# A minibinder against a PilZ domain

The target is a PilZ domain-containing protein from Marinobacterium. The site is a sheet of strands and its neighboring loops, where hydrophobic side chains lie among arginines and lysines.

Target sequence: MHDDRRLHPRVDTDLDAQVLVGQDNLPVRMVNLSVGGLMIEGSGQLAGLSASPATGTIEIGVRFDLEHQPVNGTCRVVYKRRLSADKAALGLKIIDMDEALRAAIDRYVRKNLTY

The starting binder is a helical protein of 80 residues: MSPSMERAKALIRRLYEKIVPLMSPADARKLEAIEQRIQRAKTKEELQDAFYDFMLAVEDSGDLGSGLAQGEEILRVLDQ

This is the structural model for those sequences.
């Protein structure tokens, strides 16, 4: 069935988003999206995020509009990479989101897949 | 294949071998398929894409904590 395929279909994107880190909302650019997660790029300070001592994880909020549908949820960082002094990339797993919003992501992804 | 890709693949295999015994059989089968993709990757882009899926699958199993630090090291090595 699978021929080196991704775990979840992902589409390349160029969408504005906001991430909530503690009390701070930070603007980021979403560079790909799937029903399971998203990859974002933003300020280099994102490369310096530290895991919570209590949980051992880095959890952040995310918000964006997807074709007129507001989407929000909680993500866990699974991928952290500094791209330059001023730029970092984070790979995010969606860990809490309303099922209707996950379904909206799935519809968007399926509509926008390119081969 | 570049030396940085060779080293990254080796580090990912070591991480895989540490994590897979802790997973359910179903999760382990998914991770094995992704590991095979990683080892077959011919470009850094292919490897990075597969490694993102690897880390997503590790998080799905619920044992991301120790893996996140190792994943950061692997990405640093790959970028060399």

All structures and outcomes here come from a structure prediction model and are untested by experiment. Each mutant is built from, and compared with, the current lead, initially the starting design.

## The charged rim

The first mutant combines K30M, E59M and E72D. Binder K30 grazes target L7, E59 forms salt bridges with target R76 and K93, and E72 pairs with target K80. The calculation disfavors it. The binder sits differently, with M30 against L7, D72 still paired with K80, and M59 reaching target M39, V78 and L92. The new packing may not repay the lost salt bridges at 59.

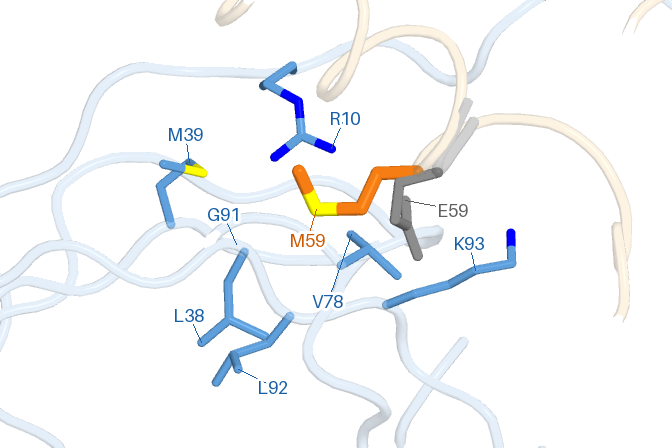
E59M near target M39, V78 and K93, with the old binder overlaid on the new pose, the old side chain gray, the new orange and target residues blue. The close-ups each come from a single predicted structure, whose polar contacts are dashed; only those that persist from model to model count as bonds in the text.

Next come R37P, G65W and D79G. Binder R37 hydrogen-bonds to the backbone of target D4 and R5, G65 brushes target G56, and D79 pairs with target R81. By the model, this mutant is far less likely to bind. No reliable pose emerges. Proline and glycine both tend to destabilize helices, which may contribute.

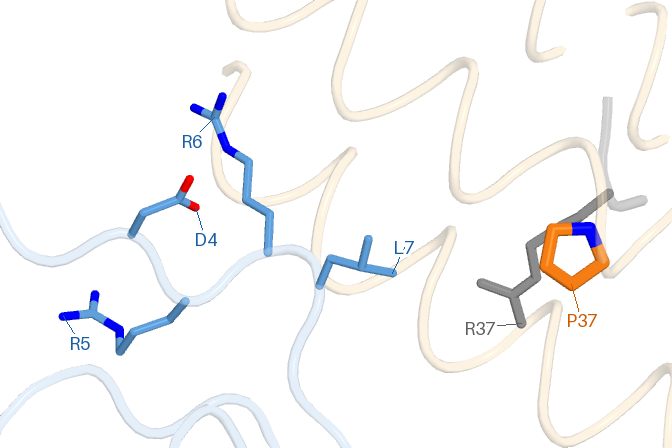
R37P beside target D4, R5, R6 and L7.

D49E, D60S and E72K alter acids that all form salt bridges: D49 with target R6 and R10, D60 with K93, and E72 with K80. The combination is strongly disfavored by the calculation, and its placement is uncertain. Removing one negative charge and reversing another probably suits this positive surface poorly.

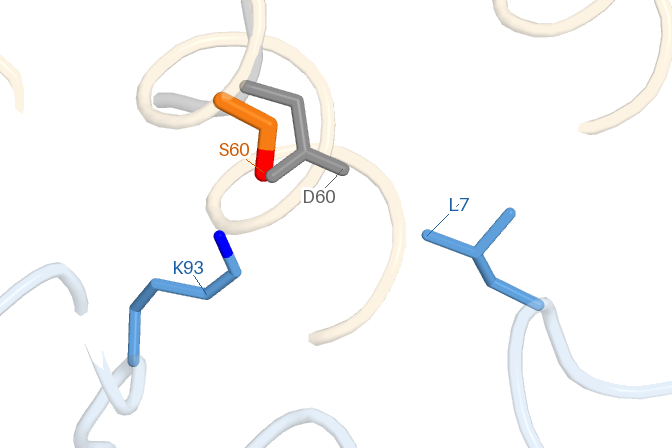
D60S with target L7 and K93, the mutant overlaid on the earlier pose.

R37Q, E59D and D79E change the binder's contacts with target D4 and R5, with R76 and K93, and with R81, respectively. The model finds binding about as likely as before, so the lead stands. Q37 has no steady partner, while both acids keep their salt bridges. Charge seems to matter more than length at 59 and 79.

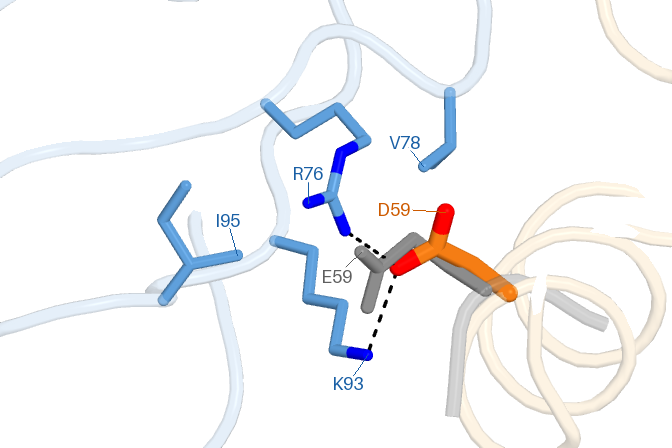
E59D among target R76, V78, K93 and I95.

## The central helix and its neighbors

Q48R is a single swap of a glutamine that only skims target Y79 and R81. The calculation strongly favors it, and it becomes the current lead. R48 packs against R81, and binder L68 gains contact with target V77, Y79 and K80. Arginines can stack their flat ends despite sharing a charge, so better packing may outweigh the repulsion.

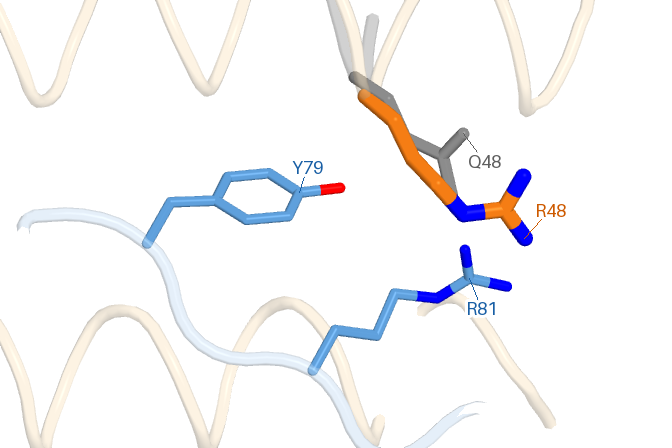
Q48R next to target Y79 and R81.

Y52L replaces a tyrosine that rests on target R10, M39, V78, Y79 and G91 and hydrogen-bonds to the backbone of L38 and L92. This mutant is less likely to bind, by the model. Leucine keeps much of the packing but loses V78 and the hydrogen bonds, suggesting that it fills the space less well than a ring.

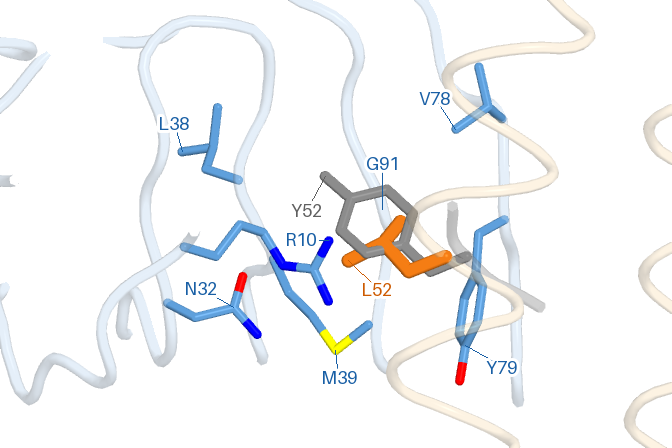
Y52L amid target R10, M39, V78 and Y79.

K30S, R37L and L56K follow. In the lead, K30 lies against target L7, R37 is near the like charge of target R10, and L56 packs on target V78 and K93. The calculation weighs heavily against this mutant and cannot place it with confidence. One plausible cause is the lysine at 56, which would put positive charge beside K93 and a hydrophobic valine.

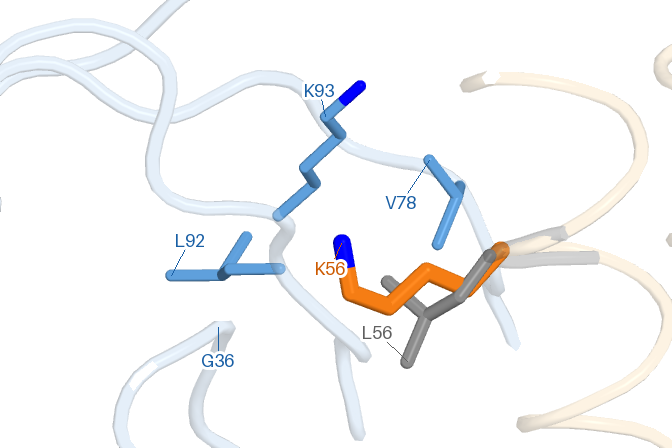
L56K near target V78 and K93, the mutant overlaid on the earlier pose.

Y52R, D53R and E72M replace the central tyrosine and the acids paired with target R10 and K80. Binding becomes much less likely, by the model, and no dependable pose is found. Losing the ring while bringing arginines toward R10 could explain this, though the swaps cannot be separated.

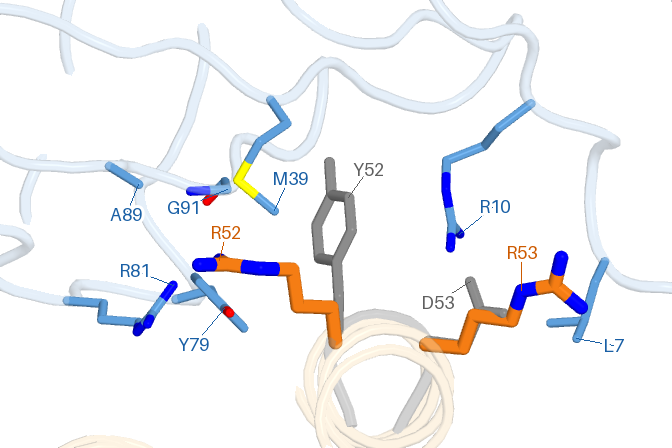
Y52R and D53R near target L7, R10, M39 and Y79, the mutant overlaid on the earlier pose.

## The N-terminal loop and the strand edge

R37W, L56M and A57V arrive together. R37 still sits near target R10, L56 touches target V78 and K93, and A57 has no steady partner. Favored by the calculation, this mutant takes over as the current lead. W37 packs on target R5 and R6, M56 extends to target L7 and G36, and V57 also meets L7. Binder E46 and D49 gain salt bridges to R5 and R6, although L68 loses some packing. The swaps probably hold the target's loop better as a group.

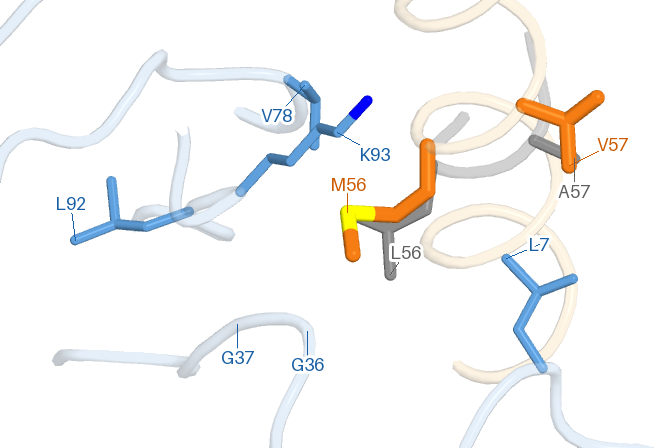
L56M and A57V with target L7, G36, V78 and K93.

Now consider D49R, D60E and L75E. D49 pairs with target R6 and R10, D60 pairs with K93, and L75 rests on target Y79. The model makes this mutant far less likely to bind. E75 gains bonds to target Y79 and R81, but R49 turns to target D12, E60 hardly reaches K93, and W37 loses the loop. The new polar contacts apparently cannot replace the old ones.

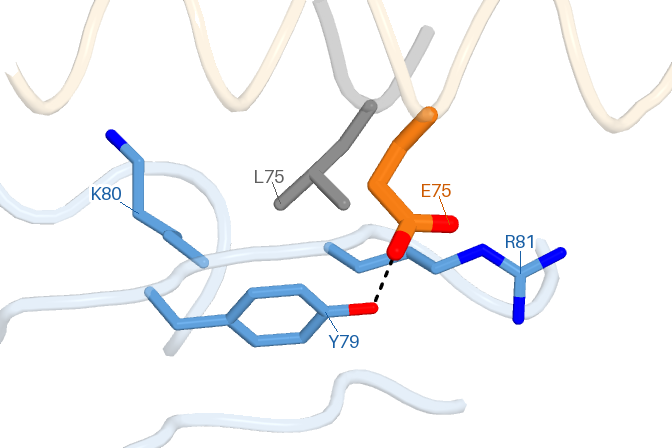
L75E beside target Y79, K80 and R81.

In R29E, E59D and D63L, only E59 starts with steady contacts, at target R76, V78 and K93. This mutant is more likely to bind, by the model, and all its swaps are carried forward in the new lead. D59 keeps the same partners, while E29 and L63 have none, so the contacts do not explain the gain.

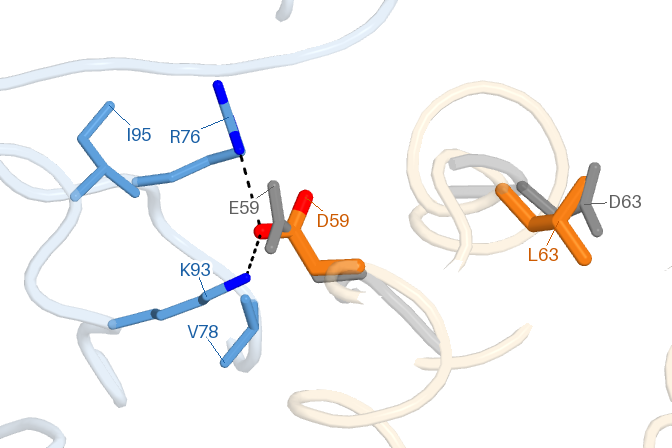
E59D and D63L with target R76, V78, K93 and I95.

V57F, G65D and E72K affect a valine on target L7, a glycine grazing the target's T55 to T57 loop, and the acid paired with target K80. The calculation disfavors them by a wide margin. F57 still meets L7 and D65 has no steady partner, but K72 now faces a like charge, and binder M56 and L64 lose some packing. Repulsion from K80 is a likely contributor, consistent with the earlier mutant carrying E72K.

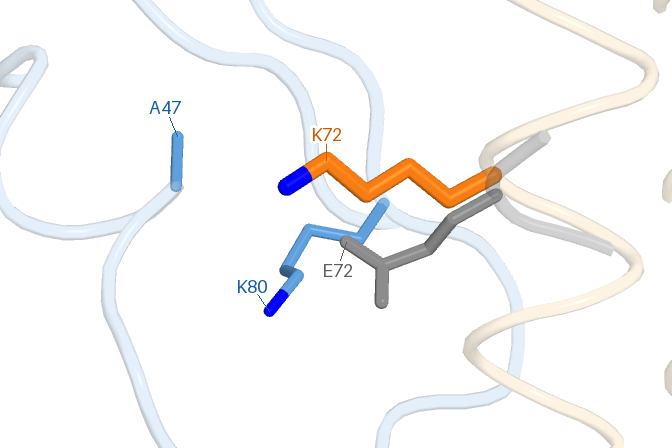
E72K with target A47 and K80.

## The pocket by M39 and its surroundings

K30E, Y52I and L68F change a lysine barely reaching target L7, the central tyrosine, and a leucine packed on target I58 and V78. By the model, binding is much less likely. The pose is too uncertain to read, but isoleucine, like leucine, may be a poor substitute for the ring.

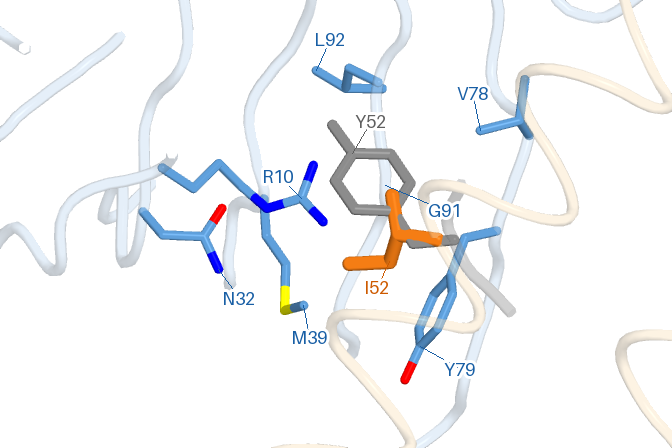
Y52I among target R10, M39, V78 and Y79.

K30R, R40S and Y52F revisit that lysine and tyrosine, along with an arginine that now lacks steady contacts. The calculation has no real preference, and the lead stays. R30 still grazes target L7, and S40 hydrogen-bonds to target R5. F52 loses the backbone hydrogen bonds but keeps the packing and adds target L38. The ring therefore seems more important than its hydroxyl, although the other swaps could be compensating.

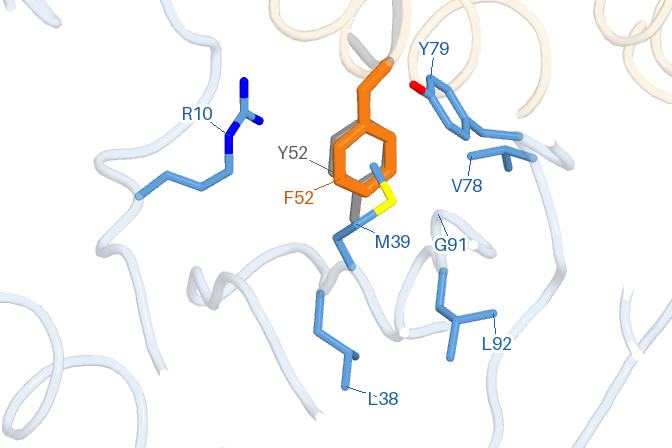
Y52F against target R10, L38, M39, V78 and Y79.

R40Y changes that same unengaged arginine alone. The mutant is neither more nor less likely to bind, by the model, and is not kept. Y40 also finds no steady partner, which presumably explains the indifference.

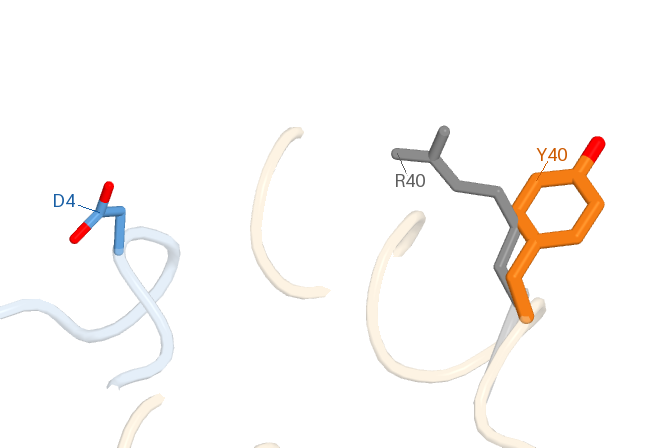
R40Y with target D4.

A26E, W37R and Y52Q replace an alanine without steady contacts, the tryptophan on target R5 and R6, and the central tyrosine. This set is heavily disfavored by the calculation. E26 only brushes R5, and R37 sits near the positive R10. Q52 hydrogen-bonds to target N32 but loses V78, G91, L92 and the backbone bonds, while binder D53 and V57 lose contacts with target L7. Removing both aromatic side chains probably loosens the pocket and the loop together.

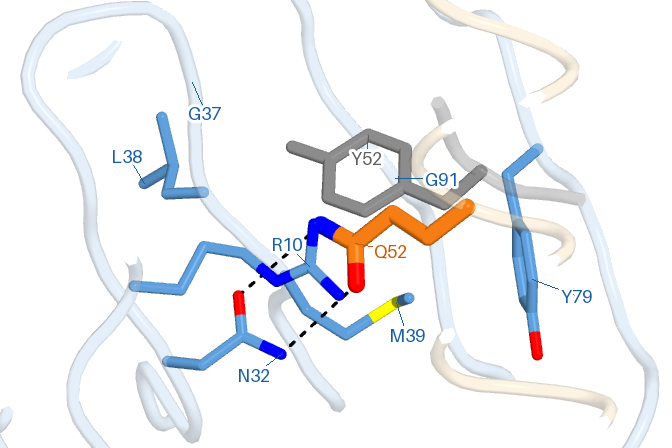
Y52Q among target R10, N32, M39 and Y79.

## The whole interface

The best design carries R29E, R37W, Q48R, L56M, A57V, E59D and D63L. The calculation favors it strongly over the start and predicts its interface with confidence.

Final sequence: MSPSMERAKALIRRLYEKIVPLMSPADAEKLEAIEQWIQRAKTKEELRDAFYDFMMVVDDSGLLGSGLAQGEEILRVLDQ

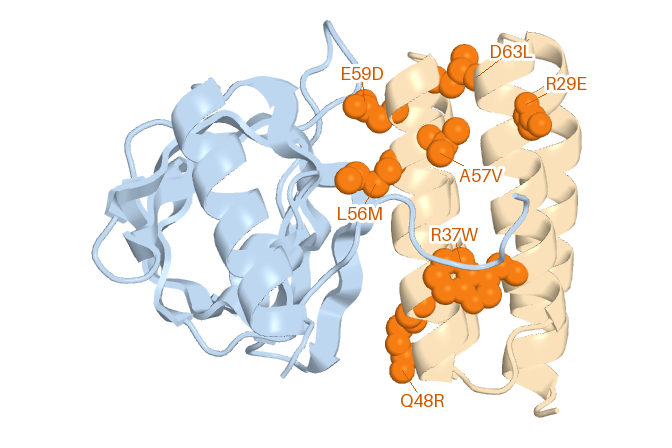
The final complex, with the target pale blue, the binder pale orange and side chains that differ from the start as orange spheres.

The predictions favor a hydrophobic center ringed by acids. Binder position 52 calls for an aromatic ring, tyrosine or apparently phenylalanine, against target M39, V78 and Y79. Nonpolar M55, M56, L64 and L68 cover target V78, and L75 rests on Y79. W37 and V57, adopted together with M56, pack on the target's loop from R5 to L7.

Around this center, the model favors acids at binder 49 and 53 for target R6 and R10, at 59 for R76 and K93, at 60 for K93, at 72 for K80, and at 79 for R81. Arginine at 48 is the exception to charge matching, and the only improvement traced to a single swap. The predictions argue against a non-aromatic residue at 52 and, on evidence from combined swaps, against removing the rim's acids or placing positive charge at 49, 53, 56 or 72.